An asparagine near the end of a helix marks this site on the probable dihydroneopterin aldolase of Chlamydia pneumoniae, with glutamates, hydrophobic side chains and a lysine-proline loop around it. The binder is a nanobody (VHH). Every verdict on binding is a prediction from a modeled interface, with structures and outcomes alike computed, not measured.

Target sequence: MIAIERYQLIISKFRMWLFLGCSVEERHFKQPVLISVTFSYNEVPSACLSDKLSDACCYLEVTSLIEEIANTKPYALIEHLANELFDSLVISFGDKASKIDLEVEKERPPVPNLLNPIKFTISKELCPSPVLSA

Starting nanobody: QVQLQESGGGLVQPGGSLRLSCAASGFDFSDYSMSWVRQAPGEGREWVSTIPRILNKTYYADSVEGRFTIARDNVKNTLYLLMDSLKSDDTAVYYCARGIFQELQSGHAYWGQGTQVTVSS

Predicted structure:
């Protein structure tokens, strides 16, 4: 019998009010956009053992990065916003996690009769650590 | 007090190049995102480019992407805009600003005095 340990840090539905979209309305008024990030680890993260902030994906730094990138320009497409956020998360935190998942959600899309938000997701398994010789 | 001083503007021919500089003082430069904004005669301010504090990525308005390059030197507390392939439409006063697009739009940014760039036809 194999026990599989899974370790995750989840930032769920971080809400921001952004200019996002192509319509005249979307260019003039901010709309609620929800950002979720999951960091996955294949083995016990160093922070679990060390209790050192430098070993963790600091969620204050993560949300600060998200705010900075999302507010840097008036994005037209949810896909492009997601790609810029994802690239930035990988650059800043990719050495600390085995997988990063990002979800970007337009909470109130201007689409008649659409009941649920529009979402775009990016998921990437990160490169393994360098091989260590014995 | 926050001070931003732009320089490097001037008169150039179409297709020419200029390098703008912005000397920053009165704050810890490396802790802030920095932007360039321009204003043509009789028009509103137009966001040009931003270099965020957190990453070494750079962002550009569609009208200048591929022609302009923003850079910063955190040792010299200086922001730069390298402008290539200049067009008459680039004629404007260029302002250095402390902040990103959303802060510029909300009025929470600090601005320099501006430097005039004129691209003669």
């Amino acid at each position: 019998m194999i026990a599989i340990e899974r370790y995750q840090l989840i930032i769920s539905k971080f809400r921001m009010w952004l200019f996002l979209g192509c319509s005249v309305e979307e260019r003039h008024f901010k709309q609620p956009v929800l950002i979720s990030v999951t960091f996955s680890y294949n083995e016990v993260p160093s922070a679990c053992l060390s209790d050192k902030l430098s070993d963790a994906c600091c969620y204050l730094e993560v949300t600060s990065l998200i705010e900075e990138i999302a507010n840097t320009k008036p994005y037209a497409l949810i896909e492009h916003l997601a790609n810029e956020l994802f690239d930035s998360l990988v650059i800043s935190f990719g050495d600390k996690a085995s997988k990063i998942d990002l979800e970007v959600e337009k909470e109130r899309p201007p689409v008649p009769n659409l009941l649920n938000p529009i979402k775009f997701t990016i998921s990437k398994e990160l490169c393994p650590s360098p091989v260590l010789s014995a | 007090q926050v001070q931003l001083q732009e320089s490097g503007g001037g008169l150039v021919q179409p297709g020419g190049s200029l390098r703008l500089s912005c000397a920053a003082s009165g704050f810890d430069f490396s802790d802030y995102s920095m932007s360039w904004v321009r204003q043509a005669p009789g028009e509103g301010r137009e966001w040009v480019s931003t270099i965020p504090r957190i990453l070494n990525k750079t962002y550009y308005a569609d009208s200048v992407e591929g022609r302009f390059t923003i850079a910063r030197d955190n040792v010299k507390n200086t922001l730069y805009l390298l402008m290539d392939s200049l067009k008459s439409d680039d004629t404007a006063v260029y302002y250095c600003a402390r902040g990103i697009f959303q802060e510029l739009q909300s009025g929470h940014a600090y601005w320099g005095q501006g430097t005039q760039v004129t691209v003669s036809s």

Numbering runs sequentially along each chain and follows no antibody scheme. Each step mutates the template, the best design so far, and is compared with it. The starting nanobody has no reliably modeled position on the target, so its contacts are unknown.

What does F101D, in the binder's CDR3, do?

Prediction: It probably weakens binding, and the template stays. An aromatic ring gives way to a small, charged side chain. Lost hydrophobic surface may be the cost, but neither model is settled enough to show it.

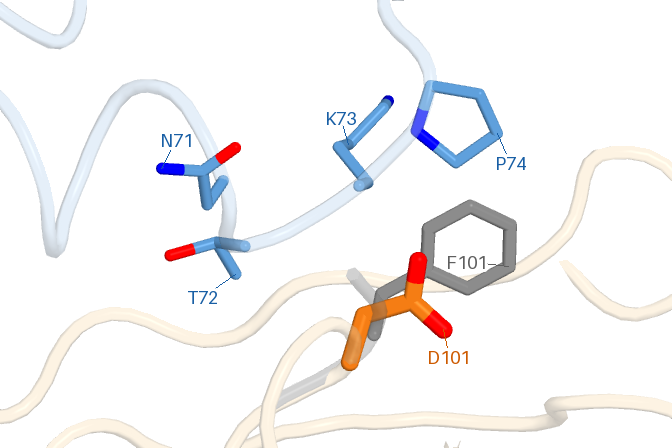
F101D beside target N71, T72, K73 and P74, with the old side chain gray, the new one orange and target residues blue. Dashes in these pictures mark polar contacts in a single prediction; the text goes by what most predictions agree on, which may be fewer bonds.

How does K57R in CDR2 fare together with F101V?

Prediction: This is probably a poorer predicted binder, and it is set aside. Arginine keeps the positive charge, while valine is hydrophobic but much smaller than phenylalanine. Their effects cannot be separated.

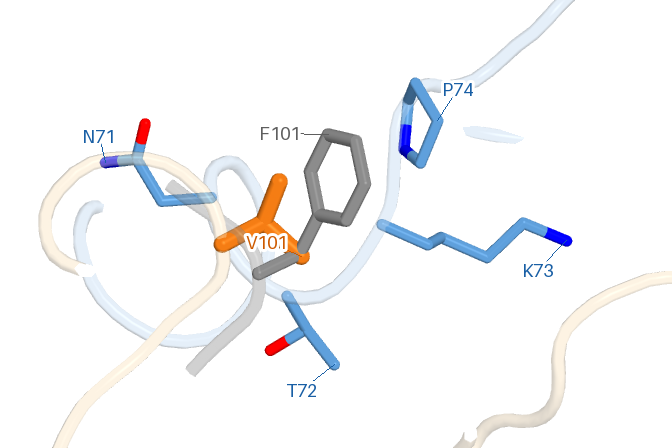
F101V with target residues N71 through P74.

What follows from Q102S in CDR3?

Prediction: Predicted binding is essentially unchanged, and the template keeps its glutamine. A shorter polar side chain seems tolerated, though the binder's placement remains uncertain.

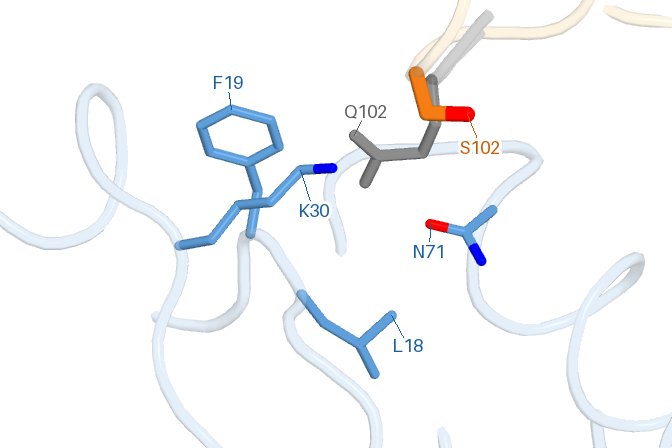
Q102S with target L18, F19, K30 and N71.

What if Y59L in CDR2 accompanies F101Q?

Prediction: The pair is predicted to diminish binding and is dropped. Both mutations remove an aromatic ring, which may cost packing surface, but there are no dependable contacts to confirm this.

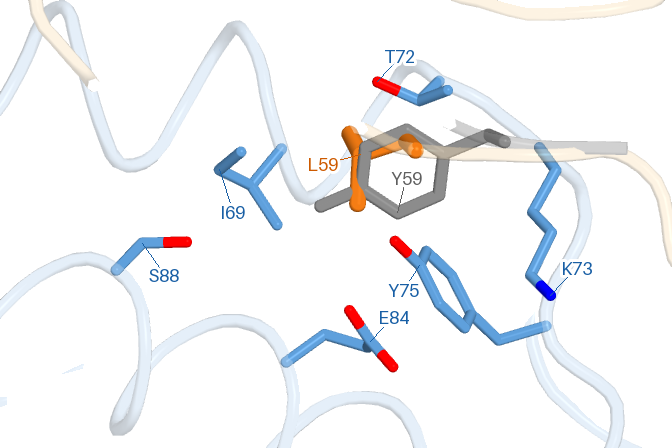
Y59L with target I69, T72, K73, Y75, E84 and S88.

How do P52Y, K57N and Y59D act together in CDR2?

Prediction: The predicted effect is negative, so none is kept. The loop loses a rigid proline and a positive charge while gaining a negative one. That could suit a site bearing glutamates poorly, although altered loop shape is also plausible.

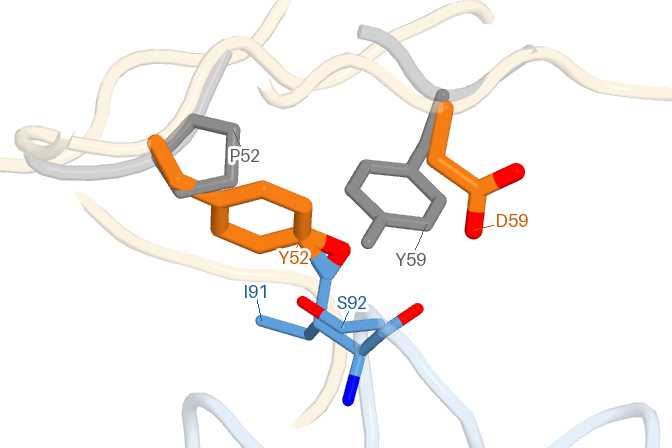
Y59D and P52Y with target I91 and S92, the old binder overlaid on the new pose.

What happens with F101L alone?

Prediction: The predicted effect is neutral, and the template stands. Set beside the probable loss with aspartate, this suggests that a sizable hydrophobic side chain can stand in for phenylalanine here.

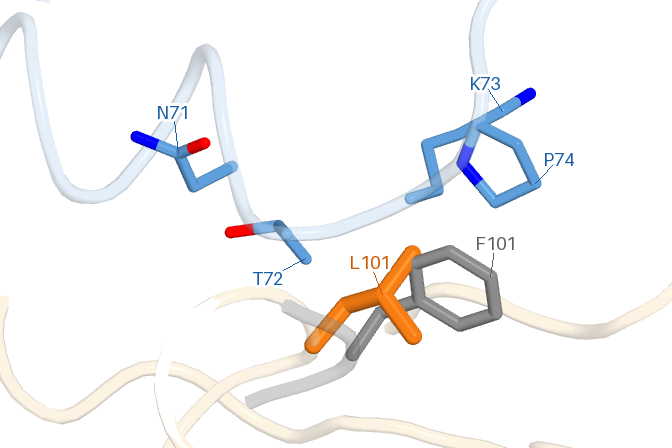
F101L with target N71, T72, K73 and P74.

What comes of pairing P52K with L55M in CDR2?

Prediction: The result is a poorer predicted binder and is not carried forward. A flexible, charged lysine replaces proline, and an unbranched methionine replaces leucine. The models are too uncertain to say which matters.

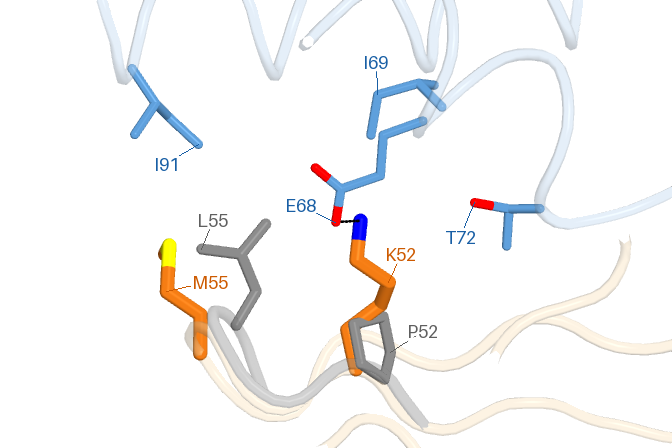
L55M and P52K with target E68, I69, T72 and I91, the old binder overlaid on the new pose.

What about S33R, Y59M and Q102H, one in each CDR?

Prediction: Together they are predicted to weaken binding, leaving the template as it is. Arginine adds bulk and charge in CDR1, methionine removes a ring and its hydroxyl, and histidine replaces an amide. No trustworthy contacts explain the loss.

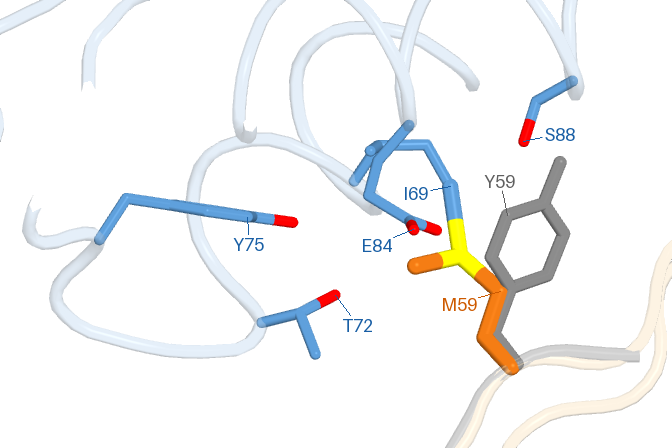
Y59M with target I69, T72, Y75, E84 and S88, the old binder overlaid on the new pose.

How does the binder respond to S33H with L55V?

Prediction: The predicted effect is probably negative, and both are discarded. Histidine might crowd a space that fits serine, or valine might reach less far than leucine, but without a settled pose these are guesses.

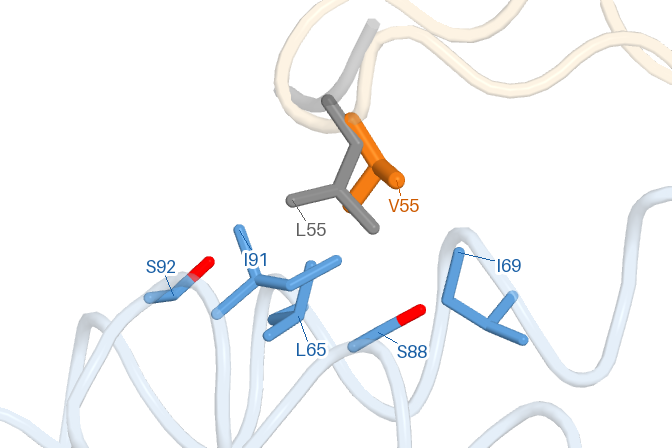
L55V with target L65, I69, S88, I91 and S92.

What does P52I do by itself?

Prediction: It probably diminishes binding, so proline stays. Tyrosine, lysine and isoleucine here all appear in less favored variants, hinting that proline's compact, constrained shape suits CDR2. Only this step isolates the position.

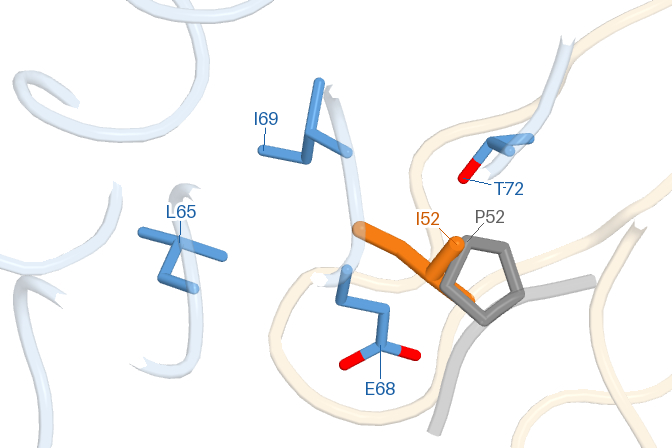
P52I with target L65, E68, I69 and T72.

What results from T58P in CDR2 with I100T in CDR3?

Prediction: The pair is predicted to boost binding greatly and becomes the template. The binder now takes a definite position. Its T100 rests against target N71 and T72 and hydrogen-bonds to the backbone of N71, while its P58 makes no consistent contact. Threonine is branched like isoleucine but carries a hydroxyl, a plausible match for the end of a helix, where backbone groups often lack partners. This step alone cannot divide the credit.

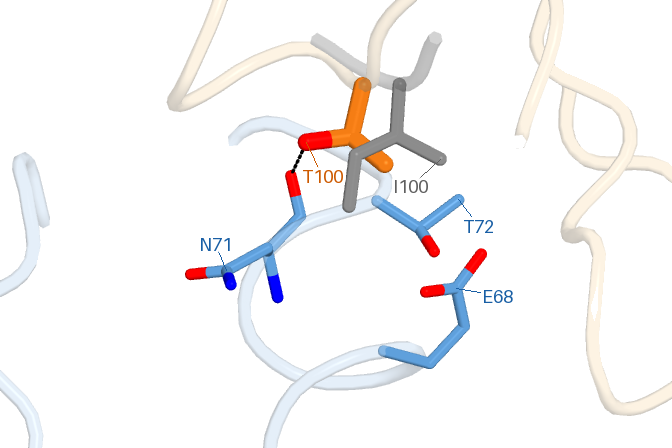
I100T with target E68, N71 and T72.

How do R53Y in CDR2 and F101Y and Q102S in CDR3 fare on this template?

Prediction: This is a slightly better predicted binder, and all three are carried forward. Binder R53 has a salt bridge and a backbone hydrogen bond with target E68; Y53 lies against that glutamate instead. Binder Y101 keeps phenylalanine's backbone bonds to target N71 and T72 and its contact with K73 and P74, and also reaches target F19.

Binder S102 gives up glutamine's contact with target L18 and its hydrogen bond to the F19 backbone. It still touches F19 and N71, keeps the backbone pairing with N71, and adds hydrogen bonds to that asparagine's backbone and side chain. Gains and losses may nearly cancel, which would fit the small change.

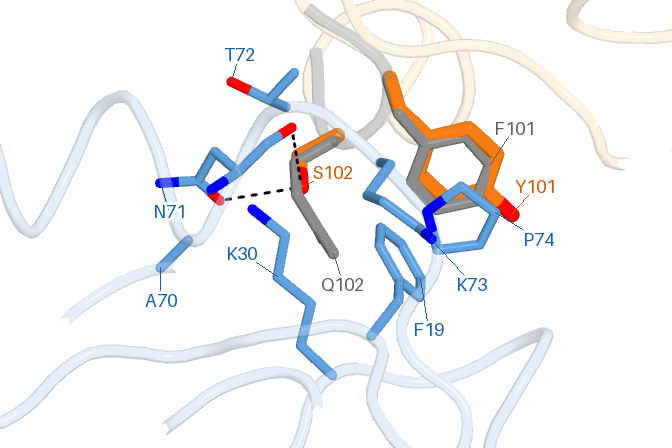
F101Y and Q102S with target F19, K30 and A70 through P74.

What if P58T returns threonine to CDR2?

Prediction: It is predicted to strengthen binding and joins the template. Neither residue holds a steady contact with the target, but binder L55 now meets target I69. Removing proline may let CDR2 settle more favorably. The result also suggests that I100T drives the large gain in the step it shares with T58P.

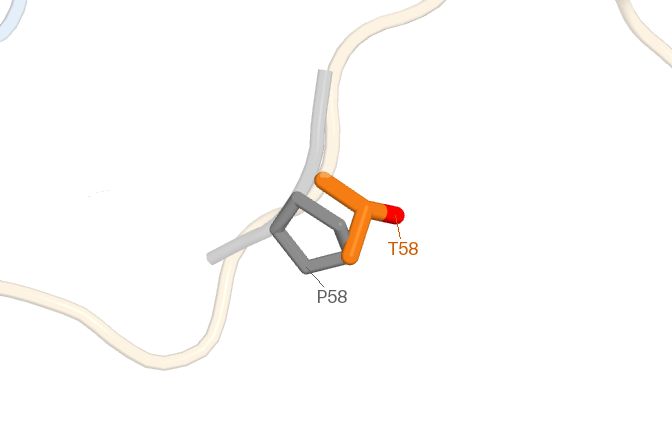
P58T, with no target residue near enough to be drawn.

What is the effect of L55I, Y101F and S102Q together?

Prediction: The predicted effect is negative, and the template is retained. Binder I55 still touches target L65 and S88 but loses leucine's reach to I69 and I91. Binder F101 loses target F19. Binder Q102 regains target L18 and the bond to the F19 backbone, at the expense of serine's extra bonds to N71.

Elsewhere, binder P52 shifts from target I69 to E68, and binder Y53 and I54 gain backbone hydrogen bonds to E68. Binder I54 leaves target L65, and binder Y59 loses its hydrogen bond to target E84. Looser hydrophobic packing may outweigh the new bonds, though no single mutation can be blamed.

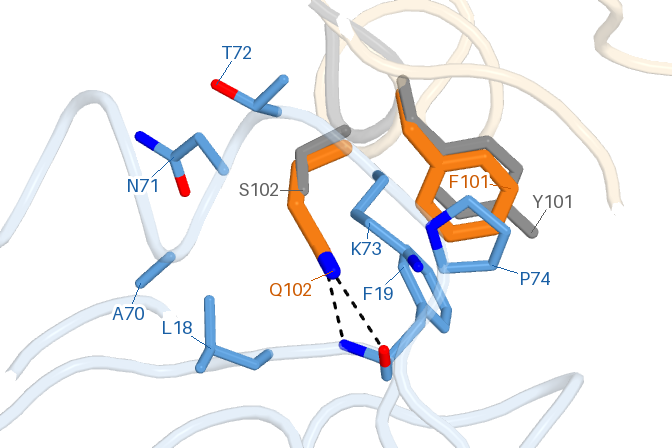
Y101F and S102Q with target L18, F19 and A70 through P74.

The best design overall is the template after P58T. It differs from the start by R53Y, I100T, F101Y and Q102S and is a far better predicted binder, with moderate confidence in its modeled interface.

Final nanobody: QVQLQESGGGLVQPGGSLRLSCAASGFDFSDYSMSWVRQAPGEGREWVSTIPYILNKTYYADSVEGRFTIARDNVKNTLYLLMDSLKSDDTAVYYCARGTYSELQSGHAYWGQGTQVTVSS

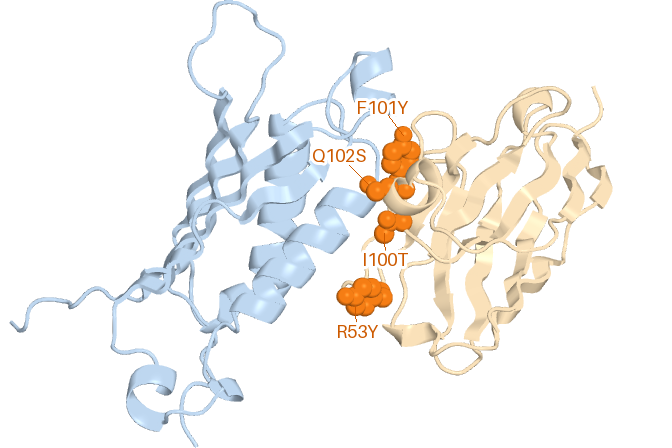
The final complex, target pale blue and binder pale orange, with side chains that differ from the start as orange spheres.

Against this target, the predictions favor a CDR3 that hydrogen-bonds to the helix end at target N71 and T72. The strongest case is for a small hydroxyl-bearing threonine at binder position 100. Tyrosine at 101, spanning target F19, K73 and P74, and serine at 102 are favored only as part of combined changes.

In CDR2, the models favor hydrophobic binder P52, I54 and L55 over the patch formed by target L65, I69 and I91. Around them, binder S33 and Y53 meet target E68, positively charged binder K57 and aromatic Y59 bond to target E84, and framework W47 lies against target K73 and P74.

The predictions argue against proline at binder position 58, and probably against aspartate at 101 or isoleucine at 52. Combinations that enlarge binder S33, replace L55 or remove the ring of Y59 are also expected to bind less well.